Minibinder variants against Novosphingobium 2-keto-4-pentenoate hydratase

The target is 2-keto-4-pentenoate hydratase from Novosphingobium.

Target sequence: MTQAPWAGPEALLAQSLAHAHATGHALGHVESEIAAALTLDQAYHVQQAVFELRGLPLAGYKLAATSLRAQEAMGLDGPLVGRITAPELVACPLAVPMDRPVYAEAELLVRIGDDLPVMSDAPSLARMAEAVDRVWLGLEICSSRFADDDLSPSGIVADNGLLNAIVTGDLLANGWSEELAEGTVVLQPEGAEPVYGAASAVMGHPLLALGWLAAWLGRRGEHLRRHQIIACGSMTGITQIASDKSVTAQFGTPDNKTAGTVMTTFAKDQMRSKA

Starting binder sequence: MDEFEAVRLALEVALDYMKEQGNGSGEFLKEAILILRKYFSDEDVERIMSTDDPDEVFERTERLIEEKEEER

Modelled complex:
């Protein structure tokens, strides 16, 4: 099939999103309507174009809509994928948009130990466990680049899964340990009620999400590569936070042998103290 | 929060990506400056970046981190 030209609405949307990534300025209603009208395949083409326009090194992937309930509600047969760039792997404090909602999600971050082959079917849990050489607790910080906070699947994909930052927390393990899949987490936004979650919230097992990703990439002629970081999906769902307050997550396994914490605060004025 | 771990992860994955692309040395060096400046003084960044070799940038960063950890 002949490839569609990139001068149309998709190309203009990609340019607008790349600009929003660079400036922090949200896109308006016209752009969100274009994004909502895309098929998922078209939205992934936009996501790729935005990644190329940004010109930053690929660090790995993040998964959205990893709860089976969310997938059913959105009519999806799997998660949605976003691209993590190297500068988005951060410690605190963060600079985030101050003029629209910011969300936090507690997630397991896994590192791929060696290149995997191109795989068109999801590998076994044991195979994926062997692929992981590090696990951290992390926080994903999300905010829509559309002013009206578009939540359509195509809008989410075009907006790179709403990714703003991946905050790396404590190292939990040097390799995959089965107890991690049974772990629980408490997400504590400053001044708000805690949110309780579990590793099993991620498609029933985080390695199922990782295996799904390996197959998804493989059907696109791609593969997971050595040292890529995968944010496997939210253990806590999406939780709105105040962008001027801290958020902490604490993870633990039932045997009390693995525990870890991640926290972020937000930079207020080190770079822009006054307007 | 461990800024040294964040730096290791970001630089390592950026270096691996540059090598995979085959001709990304200049792109890696630009990104390394941005990553390092988030966490290290201008003096430390200048010392690390006084080479054009991406592997040397990573090795110098590891040595600086080791020095900082020993001071703790």
């Amino acid at each position: 099939m002949t490839q569609a030209p990139w001068a149309g609405p998709e190309a203009l949307l990609a340019q607008s999103l790349a600009h929003a990534h660079a400036t922090g300025h949200a896109l308006g209603h016209v752009e969100s309507e274009i994004a909502a009208a895309l098929t998922l395949d078209q939205a992934y083409h936009v996501q790729q174009a935005v990644f190329e326009l940004r010109g930053l090194p690929l660090a790995g992937y993040k998964l959205a809509a990893t709860s089976l309930r969310a997938q059913e509600a959105m009519g999806l047969d799997g998660p949605l994928v976003g691209r993590i760039t190297a500068p988005e792997l951060v410690a605190c404090p963060l600079a985030v948009p101050m003029d629209r909602p910011v969300y936090a999600e507690a997630e397991l971050l896994v590192r791929i130990g060696d290149d995997l082959p191109v795989m068109s079917d999801a590998p076994s849990l044991a195979r994926m466990a062997e692929a992981v050489d590090r696990v951290w607790l992390g926080l994903e910080i999300c905010s829509s680049r559309f002013a009206d906070d578009d939540l359509s699947p195509s809008g989410i994909v075009a907006d790179n899964g709403l990714l703003n930052a991946i905050v790396t927390g404590d190292l939990l393990a040097n390799g995959w340990s089965e107890e991690l899949a049974e772990g629980t987490v408490v997400l504590q936004p400053e001044g708000a009620e805690p949110v309780y979650g579990a590793a099993s919230a991620v498609m029933g097992h985080p390695l199922l999400a990782l295996g799904w990703l390996a197959a998804w990439l493989g059907r696109r002629g791609e593969h997971l590569r050595r040292h890529q970081i995968i944010a496997c999906g939210s253990m806590t769902g999406i939780t709105q936070i105040a962008s001027d307050k801290s958020v902490t997550a604490q993870f633990g396994t039932p045997d009390n042998k693995t525990a870890g914490t991640v926290m972020t605060t937000f930079a207020k004025d080190q770079m822009r103290s006054k307007a | 929060m461990d800024e040294f771990e964040a730096v290791r992860l970001a630089l390592e994955v950026a270096l691996d990506y540059m090598k995979e692309q085959g001709n990304g040395s200049g792109e890696f060096l630009k990104e390394a400056i941005l990553i390092l400046r988030k966490y290290f003084s201008d003096e430390d960044v200048e010392r690390i970046m006084s080479t054009d070799d991406p592997d040397e940038v990573f090795e110098r960063t590891e040595r600086l981190i080791e020095e900082k950890e020993e001071e703790r």

Every structure and binding outcome described here comes from computation, not from experiment.

The first design changes D to K at position 16, in the binder's first helix, and predicted affinity falls sharply. In the starting design, D16 forms a salt bridge with target R226 and a hydrogen bond to target H227. The variant cannot be placed reliably on the target, plausibly because lysine brings a positive charge up to the arginine. The starting sequence remains the working design.

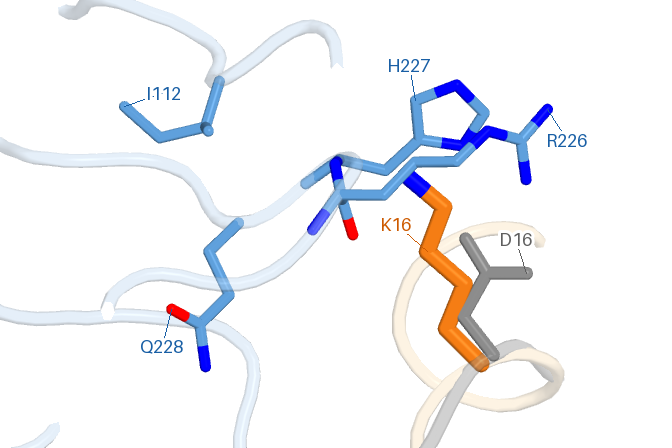
D to K at position 16, overlaid on the earlier pose, with the old side chain gray, the new one orange and target I112, R226, H227 and Q228 blue. The close-ups each come from a single predicted structure, whose polar contacts are dashed; the text goes by what most predictions agree on, which may be fewer bonds.

Changing L to F at position 9 and E to D at position 20, both in the first helix, is expected to hurt badly. Binder L9 rests against target W136 and T168, while E20 pairs with target R225. No dependable binding mode emerges. The ring may be too bulky or the aspartate too short, but their effects cannot be separated.

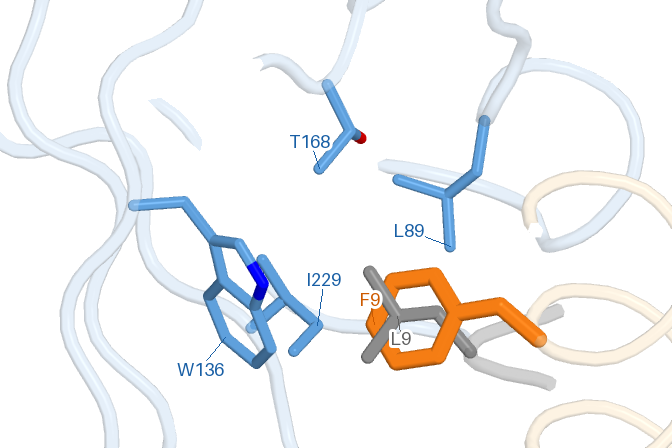
L to F at position 9, with target L89, W136, T168 and I229.

A design with A to L at position 6 and E to M at position 12 is predicted to bind worse. In the first helix, binder A6 touches target V90 and A91, and E12 lies against target H227 while forming a salt bridge with R111. The variant's placement is uncertain. Methionine cannot keep that charge pair, and leucine may crowd the target loop.

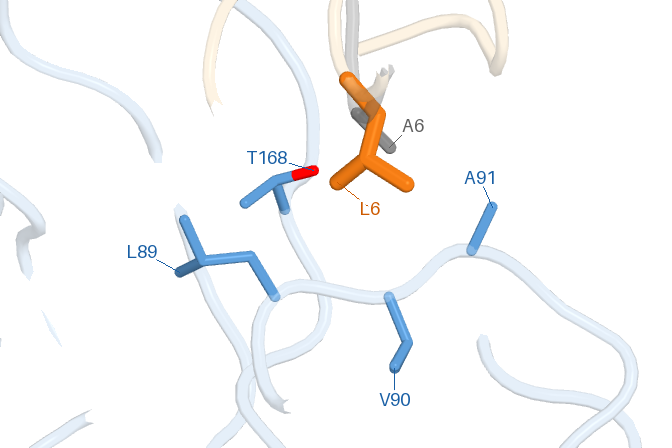
A to L at position 6, beside target L89, V90, A91 and T168.

With A to V at position 6 and E to M at position 31, predicted affinity rises substantially. Binder V6 adds target L89 to alanine's contacts with V90 and A91. In the second helix, M31 keeps glutamate's contact with target P57 and also reaches A86 and P87. The binder shifts, bringing its M1 onto target W136, T168 and G169, while its E5 leaves W136 and its L9 leaves T168. Broader nonpolar contact may explain the gain, though neither edit can be credited alone. This becomes the working design.

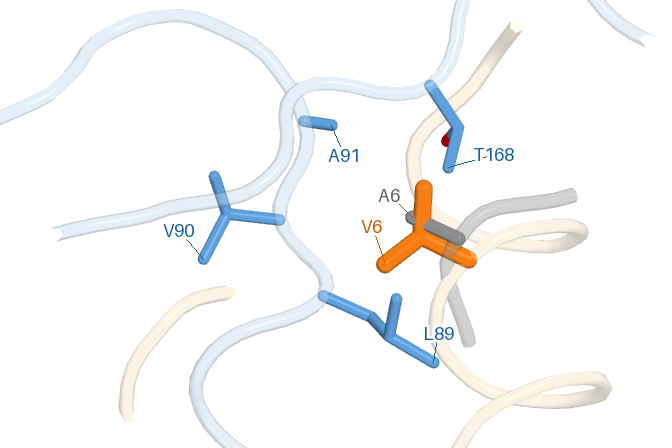
A to V at position 6, with target L89, V90, A91 and T168.

Two edits in the second helix, E to P at position 27 and R to E at position 37, leave predicted affinity about level. Binder residue 27 only grazes the target in either form. Binder R37 has a backbone hydrogen bond with target R272 but also puts like charges close together, whereas E37 just brushes target K274. Lost contact and relieved repulsion may cancel. Neither edit is kept.

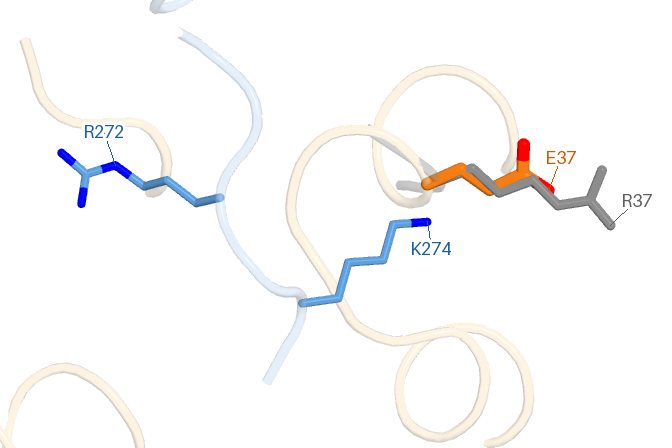
R to E at position 37, near target R272 and K274.

On its own, E to I at position 27 is predicted to be harmful. Both side chains make only marginal contact with target G55, and elsewhere binder L9 gains target I229. These contacts do not explain the decline, and the edit is dropped.

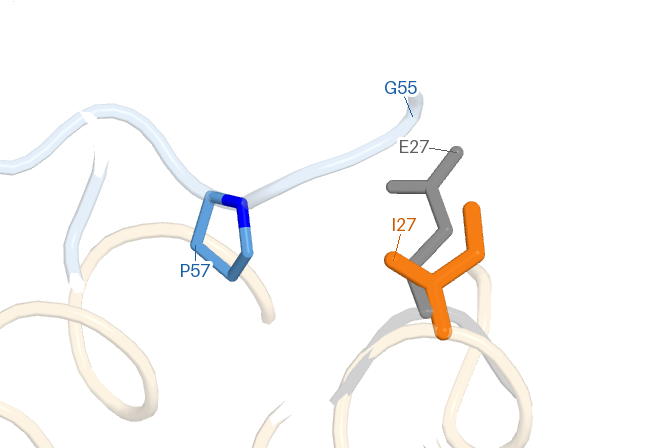
E to I at position 27, with target G55 and P57.

Combining M to G at position 31 with I to F at position 35 is expected to hurt. Binder M31 covers target P57, A86 and P87, but glycine only skims G55 and P57. A turn along the second helix, F35 meets target A86 and P87 just as isoleucine does. Losing a side chain and loosening the helix with glycine could outweigh the contacts gained elsewhere, although the larger ring may also contribute.

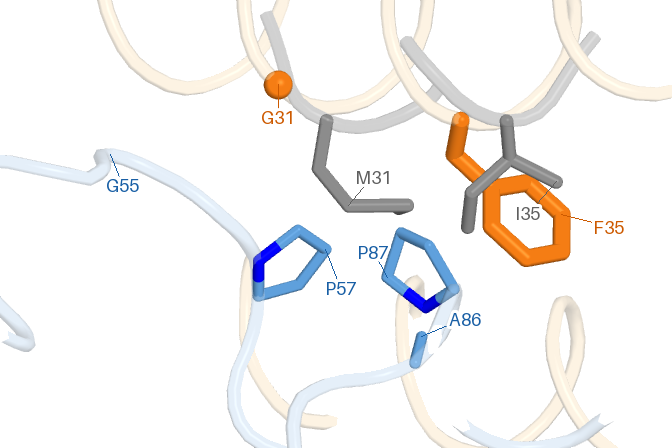
M to G at position 31 and I to F at position 35, with the old binder overlaid on the new pose near target G55, P57, A86 and P87.

The next design carries V to A at position 6 and Y to D at position 17, and is predicted to bind much worse. Binder A6 gives up target L89. In the first helix, D17 retains tyrosine's contacts with target P57 and L58, adding a hydrogen bond to the L58 backbone and a salt bridge with R225. Binder M1, A10 and V13 lose contacts, however. The new polar interactions apparently cannot make up for the reduced packing.

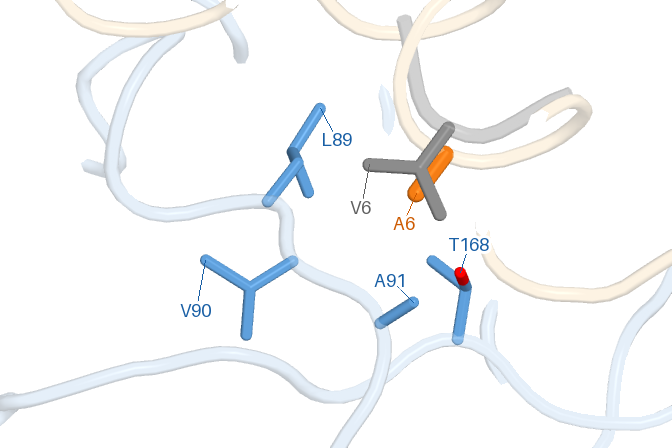
V to A at position 6, facing target L89, V90, A91 and T168.

For E to N at position 12 with Y to M at position 17, predicted affinity falls steeply. No trustworthy arrangement of the complex results. Neutral asparagine cannot reproduce the salt bridge to target R111, and methionine lacks the flat ring that lies against target P57 and L58. Either loss could be responsible.

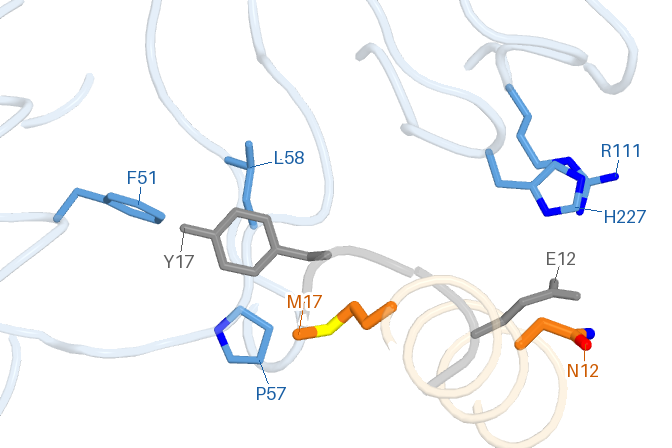
Y to M at position 17 and E to N at position 12, with target F51, P57, L58, R111 and H227.

Changing E to K at position 3 and D to E at position 42 is predicted to be harmless, with no clear benefit. Binder residue 3 hardly reaches target A91 with either charge, and residue 42, in the third helix, has no lasting target contact. Both seem too peripheral to matter, and the working design stays as it is.

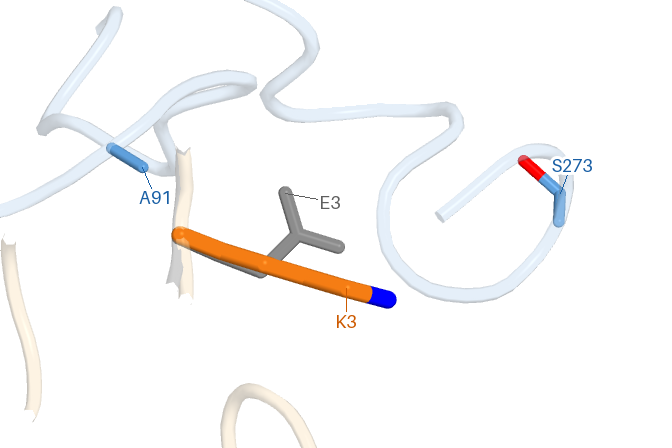
E to K at position 3, near target A91 and S273.

Together, E to M at position 27 and I to V at position 35 are expected to help. Where glutamate only grazes target G55, binder M27 lies along G55, L56 and P57. The smaller V35 keeps target P87 and releases A86. Flexible methionine may follow this loop in a way that proline and isoleucine cannot, though its contribution is not isolated. Both edits join the working design.

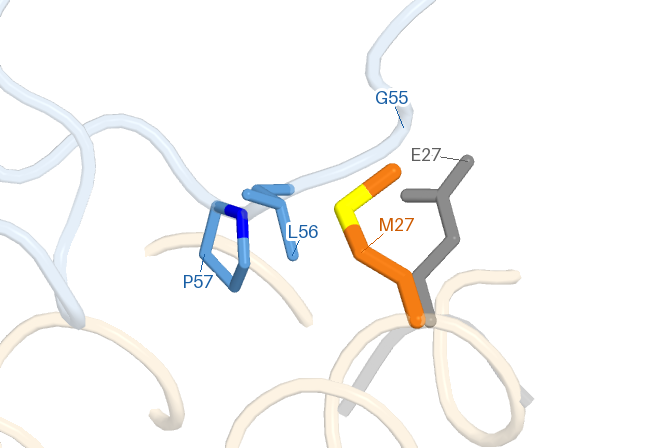
E to M at position 27, alongside target G55, L56 and P57.

Pairing M to N at position 1 with K to Y at position 38 is predicted to be very harmful. At the binder's N terminus, M1 sits against target W136 and T168 and shares a backbone hydrogen bond with G169. In the second helix, K38 donates a hydrogen bond to the backbone of target P87. The variant has no reliable placement, so losing either attachment is only a possible cause.

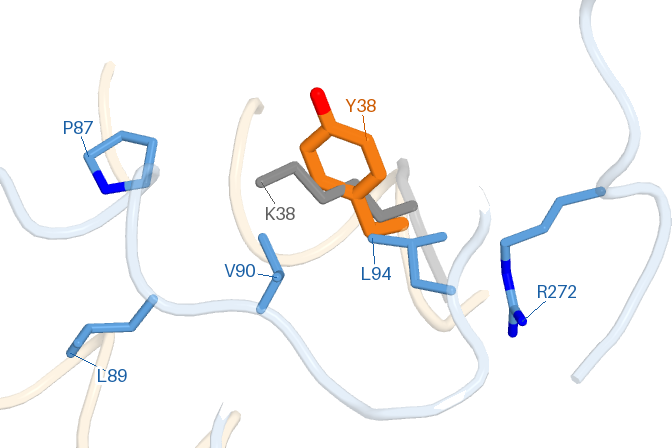
K to Y at position 38, overlaid on the earlier pose, with target P87, L89, V90, L94 and R272.

With the single edit M to A at position 31, the design is predicted to bind better. Alanine still touches target P57 and P87, giving up A86, and binder A10 gains target L89. A small, helix-favoring side chain may let the binder settle more comfortably while preserving contact that glycine lacks. A31 is carried forward in the working design.

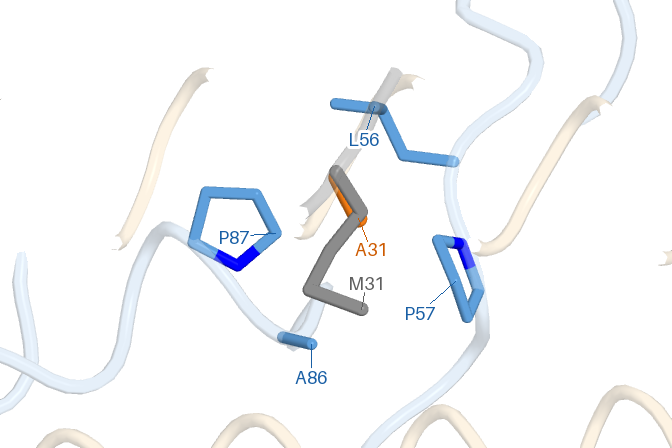
M to A at position 31, with target L56, P57, A86 and P87.

Changing A to Y at position 31 and Y to K at position 39 is expected to hurt considerably. Binder Y31 reaches target A86 as well as P57 and P87, and Y17 gains target F51, but M27 loses target G55 and L56, and A10 loses target L89. Further along the second helix, K39 gives up tyrosine's packing and hydrogen bond to the backbone of target A91. Crowding at one position and detachment at the other may both matter.

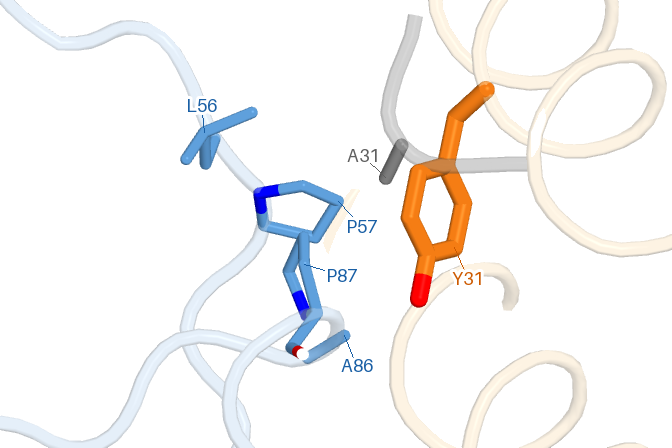
A to Y at position 31, beside target L56, P57, A86 and P87.

When Y to L at position 17 accompanies V to A at position 35, predicted affinity falls a long way. Binder Y17 normally covers target P57 and L58, and V35 meets target P87. The variant's position on the target is unresolved, but shrinking both side chains plausibly weakens the hold of both helices.

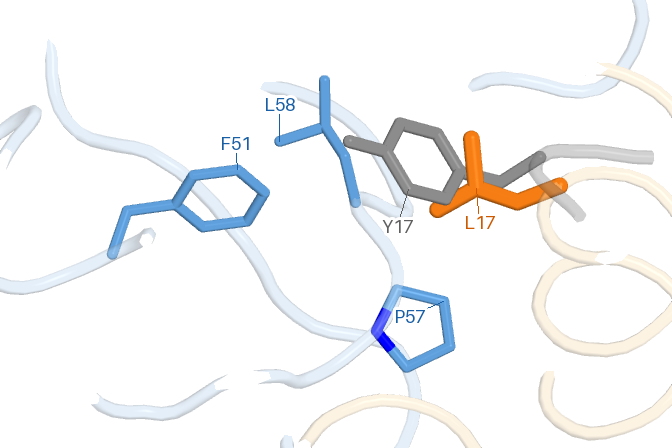
Y to L at position 17, overlaid on the earlier pose, with target F51, P57 and L58.

A design with M to G at position 1 and Y to W at position 17 is predicted to bind about as well as the working design. Glycine retains only faint contact in place of methionine's hold on target W136, T168 and G169. Binder W17 keeps target P57 and L58 and adds F51, while other contacts shift both ways. The larger ring may offset the loss at the terminus. Neither edit is adopted.

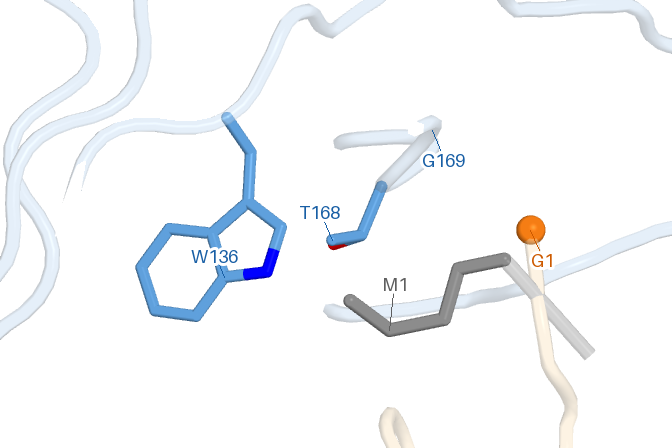
M to G at position 1, with target W136, T168 and G169.

The edit A to D at position 14, in the first helix, is predicted to be strongly harmful. Either residue touches target P57, but with aspartate, binder A10 loses target L89. A likely cost is placing a charge against the nonpolar proline ring without a partner to balance it.

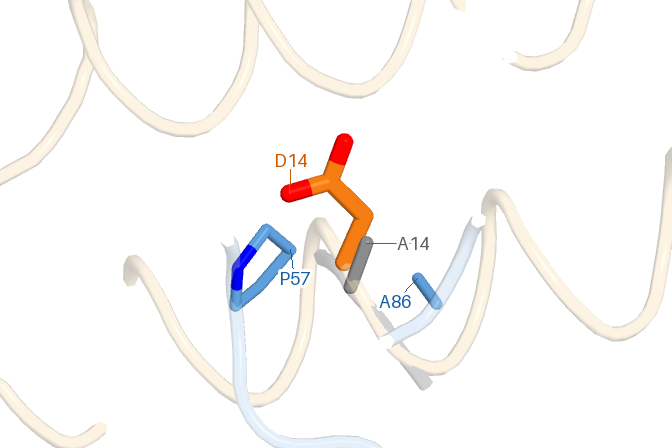
A to D at position 14, near target P57 and A86.

The best design overall carries A to V at position 6, E to M at position 27, E to A at position 31 and I to V at position 35. It is predicted to bind far better than the start, and its interface is modelled with confidence.

Final binder sequence: MDEFEVVRLALEVALDYMKEQGNGSGMFLKAAILVLRKYFSDEDVERIMSTDDPDEVFERTERLIEEKEEER

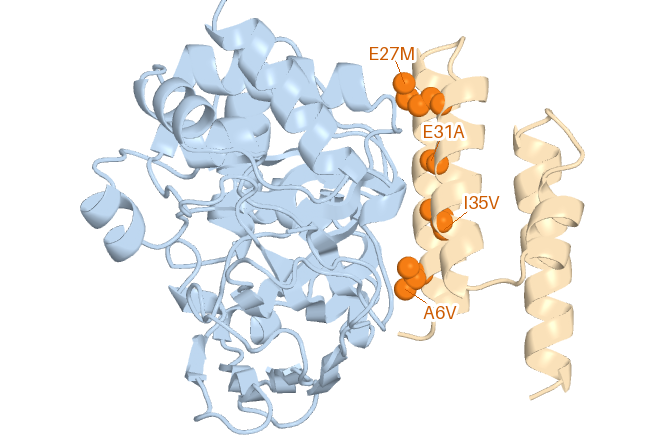
The whole final complex, with the target pale blue, the binder pale orange and side chains that differ from the start as orange spheres.

The predictions favor a binder that covers target G55 to L58 and A86 to A91 with well-fitted, largely nonpolar side chains. That means alanine at binder positions 14 and 31, flexible methionine at 27, and an aromatic ring at 17. Moderate aliphatic residues suit positions 6, 9 and 35, with L9 also reaching target W136. Of these choices, only the two alanines are supported by single edits.

Around this patch, the favored designs keep acidic residues at binder positions 12, 16 and 20, opposite target R111, R226 and R225, and retain hydrogen bonds from binder K38 and Y39 to the backbone of target P87 and A91. The clearest things to avoid are a positive charge at position 16 and a negative one at 14. Paired edits also argue against glycine or tyrosine at 31, extra bulk at 6 or 9, and removing the ring at 17.